Fitting an antibody to the surface of UPF0102 protein CML12_02110

On the UPF0102 protein CML12_02110 there is a stretch of beta strands where arginines lie beside leucines and a valine, bordered by helices and loops. This is the surface covered by our binder, an antibody Fv made of a heavy and a light variable domain. Every structure and outcome here is computed from a model of the interface, and none is measured.

Target sequence: MVAQWVEGFILIGLMLKFPGIDKIFSAFQSRQWMWWRPKSWNSMSRSEKGARGEALARAYCSKKLGYRCLVRNWRSGRGEIDLICLDGTALVFVEVRLRPVGARISGVHSIDAEKKAVLRRTARAYLQGLKRQPKTYRFDVVSIAFSGSNQYKISHYRNVALF

Starting antibody: VH: EVQLVQSGAEVKKPGESLKISCKGSGYSFTNYYIGWVRQMPGKGLEWMGDIHPGDNDITYSEKFKVQVTISADKSISTAYLQWSSLKASDTAMYYCARALKDNLGFYLRAYDYWGQGTLVTVSS VL: DIVMTQTPLSLSVTPGQPASISCRSSQSLLVGHGTNFLHWYLQKPGQSPQLLIYKASDRASGVPDRFSGSGSGTDFTLKISRVEAEDVGVYYCSQDLGGKATFGQGTKVEIK

Co-folded model of the target and the binder:
Amino acid sequence: MVAQWVEGFILIGLMLKFPGIDKIFSAFQSRQWMWWRPKSWNSMSRSEKGARGEALARAYCSKKLGYRCLVRNWRSGRGEIDLICLDGTALVFVEVRLRPVGARISGVHSIDAEKKAVLRRTARAYLQGLKRQPKTYRFDVVSIAFSGSNQYKISHYRNVALF
Amino acid sequence: EVQLVQSGAEVKKPGESLKISCKGSGYSFTNYYIGWVRQMPGKGLEWMGDIHPGDNDITYSEKFKVQVTISADKSISTAYLQWSSLKASDTAMYYCARALKDNLGFYLRAYDYWGQGTLVTVSS
Amino acid sequence: DIVMTQTPLSLSVTPGQPASISCRSSQSLLVGHGTNFLHWYLQKPGQSPQLLIYKASDRASGVPDRFSGSGSGTDFTLKISRVEAEDVGVYYCSQDLGGKATFGQGTKVEIK
């Protein structure tokens, strides 16, 4: 299982272990956040939520996973790859999925066969444009479950079978 | 034409705060990293960090991450470098620079356009 | 941090003669799809730096073809086929493999 963490709120992980403490941390966080807090998920458009989700996924890939994120929102035909990164010598295509907490849809099963085929074709088009083929390449999925005004959980699914 | 115009020279005392600016024009400001580079008198170039203004993606050099704050205001196409408490050792020329994005979409940290520099002098 | 080491640190060249500057990195800058994350700059006296070469061998826009870059992995070379008076200044290599840049210490090029 991929380790999960909440960006910017290390103490939120502690709330999962001690439910009563989350009220205390929420009070501190709401006072602090009224001074400079980011826009609430509920006040964001679909487009704004998508952009926020991609930004969170990029930060997670680079800072938590140690990936070098090279390319954003690469398009070919009707397909798009959200991120293209390096993990050492491996080229990693990243699909970002954003969903509310408690949704019954999870992980990679939320990507239907048509979407998988589009992602595969789009990634192959990218590979065909390279001077040299990488020795290894794969798809990862980064799933972001959002809740409340500005909270989220990130799940990382390494090496999803899309090729 | 791509241009990066920096704020003017500053003379400050130790302990004072400072925020210098870099205004980008002639390109899509939110789609390119802007980096900050220090050059102490008579010395070489030192990378301090950069920012992607479109999603506020900030990376710091380990040396500088507790010494300065990098930010941007995309509504006025301006990046900033800020100190809360200057030291005499902060006396230097500070450049902003735009990072290249190549024909494969790579966000490199190869800086193809540079500001004119902001000289910061910190002395008692 | 990846350390970039330039040699020589100083170079005097007769106009019209070639010049060569080496840059060595403490770890390989080559990744599996063939990109070297190595770049070259010139800082002329009293001016901001300017990009000459990126990804080891690609010339930046407007850079004359007398400038060329070569090498791979840990060892890289900038060559000037015929040095001109306007080429004086300090040359820097840099790397950005991990998304954080570091510069070499610089090579001062002067005209004899």

Antibody residues are marked heavy or light and numbered sequentially along each chain, rather than by an antibody scheme. Unmarked residues belong to the target.

In the starting model, heavy Y33, heavy H52, heavy D55 and heavy D57 gather around the target's R72. CDR-H3 lies along L70 and V71, CDR-L1 covers L86, and CDR-L3 engages R68. Each trial mutates the reference, meaning the best design so far, and is compared with it.

Trial 1 is light G32H, replacing a CDR-L1 glycine that grazes the target loop residues T89, R132, Q133 and P134. Does it compromise predicted recognition of the target?

Result: Yes, severely, and the mutation is dropped. The model cannot place the antibody reliably, so there are no new contacts to read. A histidine ring may be too large here, or the loop may need a shape that small residues adopt more easily.

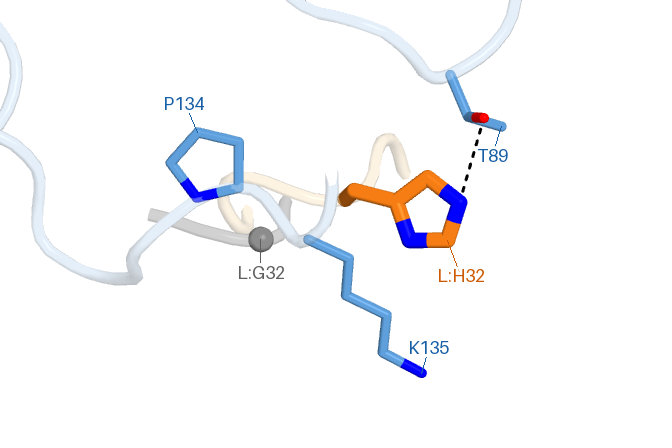
Light G32H beside target T89, P134 and K135, with the old residue in gray, the new one in orange and the target's residues in blue. Throughout, dashed lines are the polar contacts of just the one model drawn; only those that persist from model to model count as bonds in the text.

Trial 2 moves one position back to light V31Y, where the valine rests against L86. Does this variant retain less predicted affinity than the reference?

Result: Yes, far less, so the valine stays. No dependable binding arrangement emerges. Plausibly, a compact hydrophobic side chain fits against the target's leucine more easily than a long aromatic one.

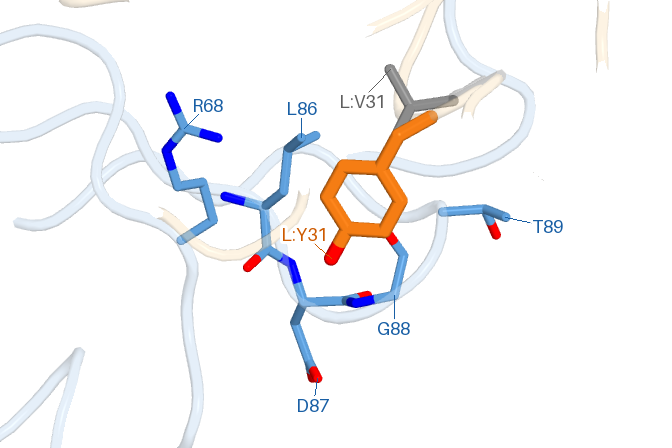
Light V31Y laid onto the reference's pose, with target R68, L86, D87, G88 and T89.

Trial 3 combines heavy Y107Q with light F37W/D96Y. Heavy Y107 in CDR-H3 leans on R72 and hydrogen-bonds through its backbone to R68 and L70. Light F37 in CDR-L1 touches R68, L70 and L86, while light D96 in CDR-L3 holds R68 by a salt bridge and a backbone hydrogen bond. Is the variant predicted to hold onto the target as well as before?

Result: No, it is expected to hold on far less well and is set aside. Its position on the target is uncertain. Removing the charge that pairs with R68 is one suspect, but the three mutations cannot be judged separately.

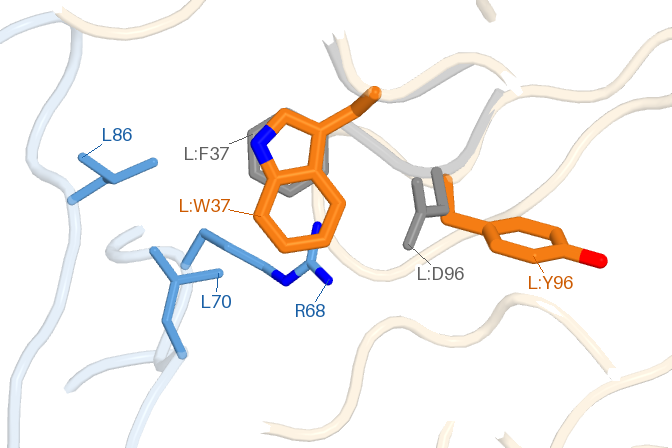
Light F37W/D96Y overlaid on the reference's pose, with target R68, L70 and L86.

Trial 4 is light H33I, at a CDR-L1 histidine lying against L86 and L130. Does it compromise recognition in the model?

Result: No, predicted recognition improves, and this variant becomes the reference. The isoleucine settles against P134, and the backbone of heavy L104 gains a hydrogen bond to Y126. A fully nonpolar side chain probably suits this patch of leucines and proline better than histidine, whose ring nitrogens are costly to bury without partners.

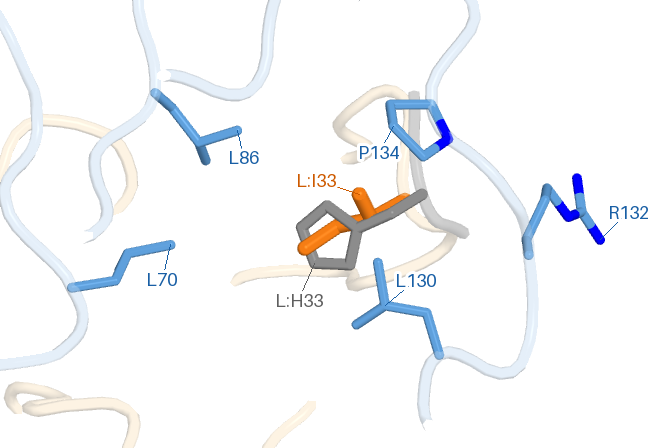
Light H33I among target L70, L86, L130, R132 and P134.

Trial 5 joins heavy Y33T/H52D to light I33R. Heavy Y33 in CDR-H1 hydrogen-bonds to R72, heavy H52 in CDR-H2 presses against that same arginine, and light I33 meets P134. Does the variant retain less computed affinity than the reference?

Result: Yes, much less, and none of the mutations is kept. The model finds no convincing placement. Shorter side chains may leave R72 poorly supported, or the new arginine may sit badly among nonpolar neighbors, but this trial cannot distinguish those causes.

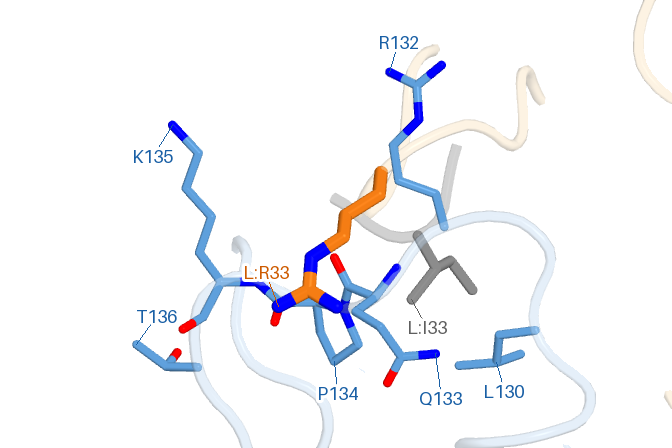
Light I33R laid onto the reference's pose, near target L130, R132, Q133 and P134.

Trial 6 returns to light V31Y, now with isoleucine at light 33. The valine still contacts L86. Does this variant hold onto the modelled target as well as the reference?

Result: No, it is predicted to hold on less well, and the valine remains. This time the contacts are readable: the tyrosine touches R68, L86 and G88 and hydrogen-bonds to the G88 backbone. The antibody shifts, bringing heavy Y33 against R72 but breaking the backbone hydrogen bond from heavy Y107 to R68. Making room for the ring seems to cost more than its contacts repay.

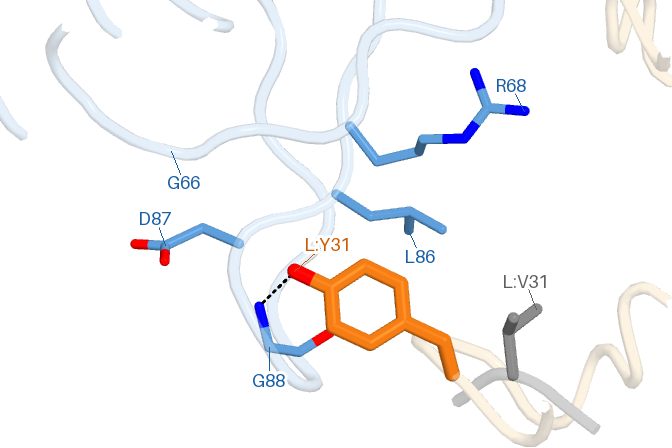
Light V31Y with target G66, R68, L86, D87 and G88.

Trial 7 is heavy G105W, at a CDR-H3 glycine that only brushes L70 and V71. Does it compromise predicted recognition?

Result: Yes, by a wide margin, so the glycine is retained. Without a trustworthy complex, the cause is a guess: tryptophan may crowd the target's strand, or the loop may depend on glycine's flexibility.

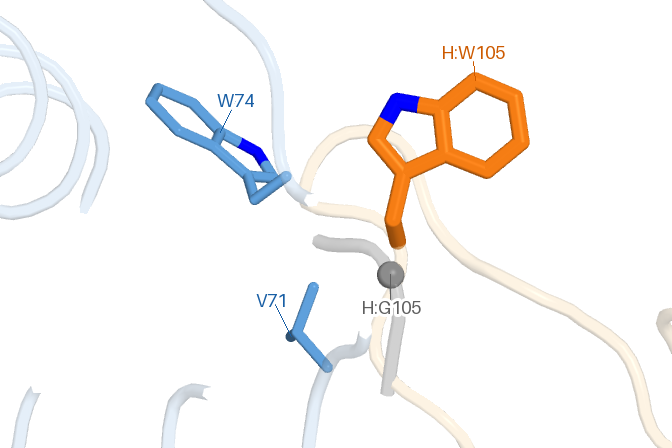
Heavy G105W next to target V71 and W74.

Trial 8 combines heavy L108V in CDR-H3 with light G98N/G99K in CDR-L3. All three original residues sit at the fringe of R68. Does the variant retain less predicted affinity than the reference?

Result: Yes, far less, and it is discarded. The binding geometry is unresolved. Lysine could repel R68, and losing adjacent glycines could strain the loop, though no single mutation can be blamed.

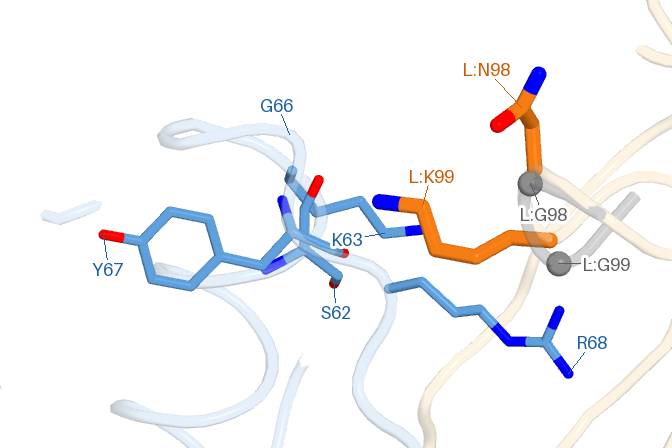
Light G98N/G99K overlaid on the reference's pose, with target S62, K63, G66, Y67 and R68.

Trial 9 is heavy Y107E alone. The tyrosine lies against R72, with its backbone bonded to R68 and L70. Is the variant expected to hold onto the target as well as before?

Result: Yes, and its predicted hold is far better, making it the new reference. Glutamate keeps the backbone pairing with L70 and the contact with R72, and adds a salt bridge to that arginine. The backbone bond to R68 disappears, as does the salt bridge from heavy D57 to R72. A negative charge anchored so close to R72 apparently outweighs those losses.

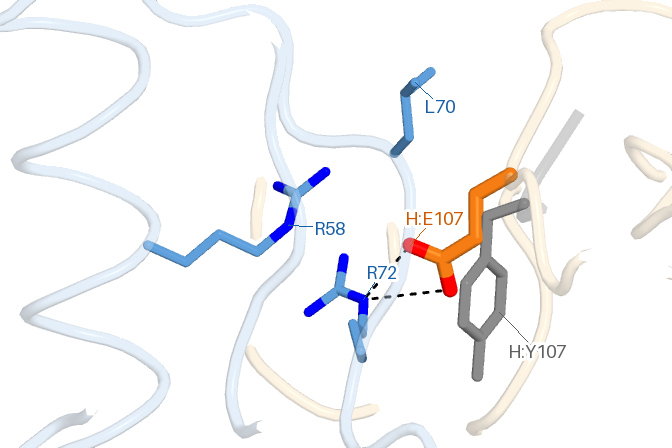
Heavy Y107E with target R58, L70 and R72.

Trial 10 is light F37Y/D96Y/G99W. In the reference, light F37 covers L70 and L86, light D96 makes its salt bridge and backbone bond to R68, and light G99 skims R68. Do these mutations compromise modelled recognition?

Result: Yes, badly, and the reference stands. No reliable complex is predicted. As in trial 3, R68 loses its acidic partner while aromatic bulk grows nearby, and either change could be responsible.

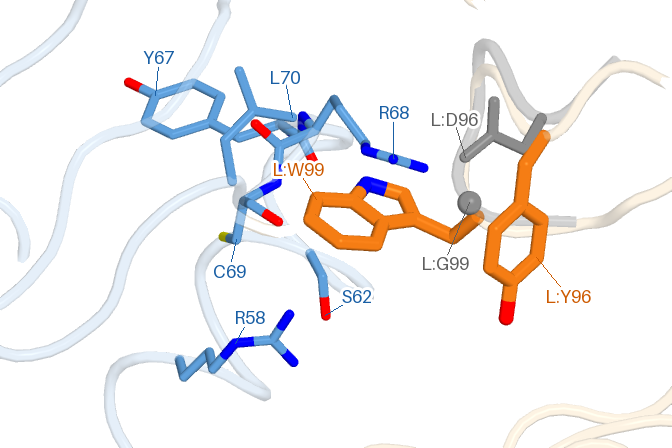
Light D96Y/G99W laid onto the reference's pose, near target R58, S62, Y67, R68, C69 and L70.

Trial 11 is heavy L108Q, replacing a leucine in marginal contact with R68. Does the variant retain less predicted affinity than the reference?

Result: Yes, it retains less, so the leucine stays. Glutamine makes similarly faint contact with R68. Elsewhere, heavy H52 gains a hydrogen bond to R72 and the heavy I58 backbone loses one to K63. These contacts do not clearly explain the decline.

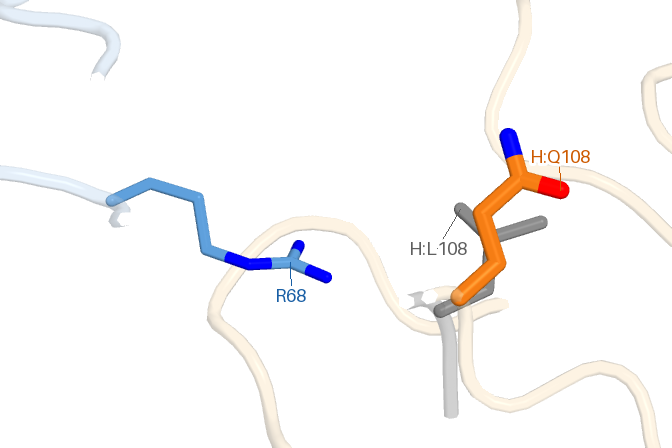
Heavy L108Q beside target R68.

Trial 12 pairs heavy F106I with light G32S/G98T. Heavy F106 in CDR-H3 rests on L70 and V71, light G32 grazes R132, Q133 and P134, and light G98 just reaches R68. Does the modelled variant still hold onto the target as well as before?

Result: Yes, it is predicted to hold even better, and all three mutations enter the reference. Light S32 touches T89 and hydrogen-bonds to its backbone, heavy I106 keeps L70 but lets go of V71, and light T98 remains peripheral to R68. Heavy D57 regains its salt bridge to R72, heavy Y33 closes against R72, and heavy L104 meets the side of Y126. Meanwhile, light F37 leaves L86 and heavy I58 loses its backbone bond to K63. Serine may be small enough to fit where histidine fares poorly, but the gain belongs to the set.

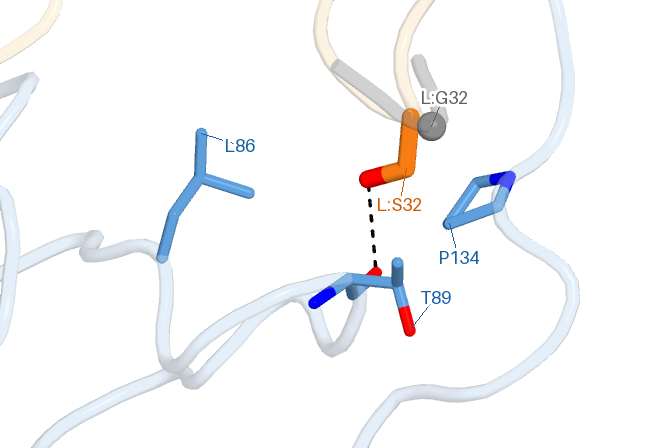
Light G32S with target L86, T89 and P134.

Trial 13 is light L30I, at a CDR-L1 leucine that scarcely reaches R132. Does it compromise predicted recognition?

Result: No, predicted recognition is essentially unaffected, and the reference is unchanged. Isoleucine stays at the edge of R132, while light S32 picks up contact with P134. A conservative swap at the rim probably alters too little to matter.

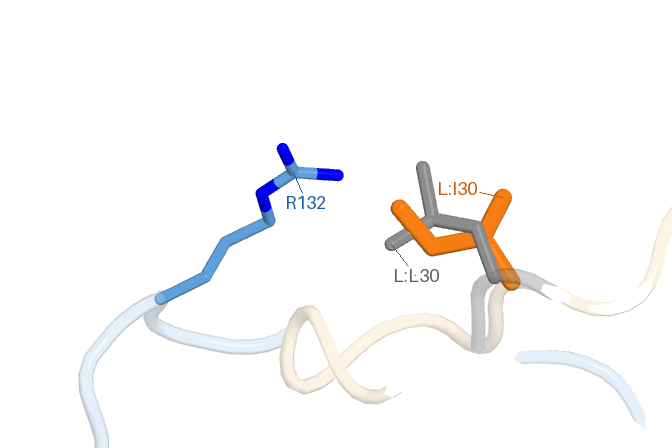
Light L30I beside target R132.

Trial 14 combines heavy H52Y/N103S with light S32G. Heavy H52 lies against R72, heavy N103 in CDR-H3 has no consistent target contact, and light S32 touches and hydrogen-bonds to T89. Does the variant retain less computed affinity than the reference?

Result: No, it retains about the same, and the reference is kept. Heavy Y52 preserves the R72 contact, heavy S103 brushes W74, and heavy L104 gains contact with G129, while light G32 gives up the bond to T89. Either that bond is worth little or the other changes compensate.

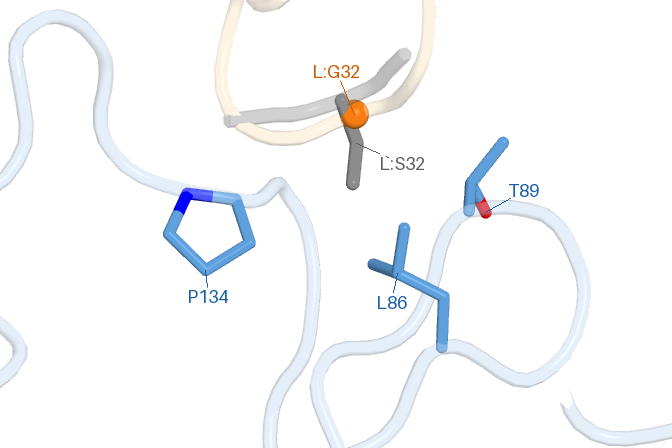
Light S32G with target L86, T89 and P134.

The best design overall comes from trial 12 and carries heavy F106I/Y107E and light G32S/H33I/G98T. It is predicted to bind far better than the start, with a confidently modelled interface.

Final antibody: VH: EVQLVQSGAEVKKPGESLKISCKGSGYSFTNYYIGWVRQMPGKGLEWMGDIHPGDNDITYSEKFKVQVTISADKSISTAYLQWSSLKASDTAMYYCARALKDNLGIELRAYDYWGQGTLVTVSS VL: DIVMTQTPLSLSVTPGQPASISCRSSQSLLVSIGTNFLHWYLQKPGQSPQLLIYKASDRASGVPDRFSGSGSGTDFTLKISRVEAEDVGVYYCSQDLTGKATFGQGTKVEIK

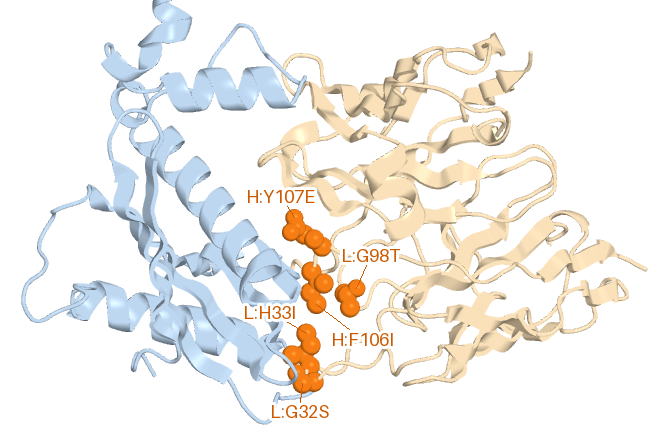
The whole final complex, with the target in pale blue, the antibody in pale orange and the side chains that differ from the start as orange spheres.

What does this target want from a binder? The predictions favor acidic partners for its arginines. Glutamate at heavy 107 is the clearest case, pairing with R72 while its backbone bonds to L70. Heavy D55 and heavy D57 also pair with R72, the former reaching R58 as well, and rings at heavy 33 and heavy 52 flank it. Light D96 is the acidic partner for R68, although its contribution is never tested alone.

Around those charges, the predictions favor nonpolar side chains on nonpolar ground: valine at light 31 against L86, and isoleucine at light 33 against L91, L130 and P134. Heavy I106 and light F37 cover L70, and heavy L104 lies on Y126 and L130. Leucine is preferred to glutamine at heavy 108, and light 32 does best small, as glycine or serine.

The predictions argue against large rings at light 31, light 32 and heavy 105, even where sparse contacts suggest spare room. More tentatively, since the evidence comes from combined mutations, they advise against trading light D96 for an aromatic residue, trimming the rings around R72, or adding positive charge at light 33 or light 99.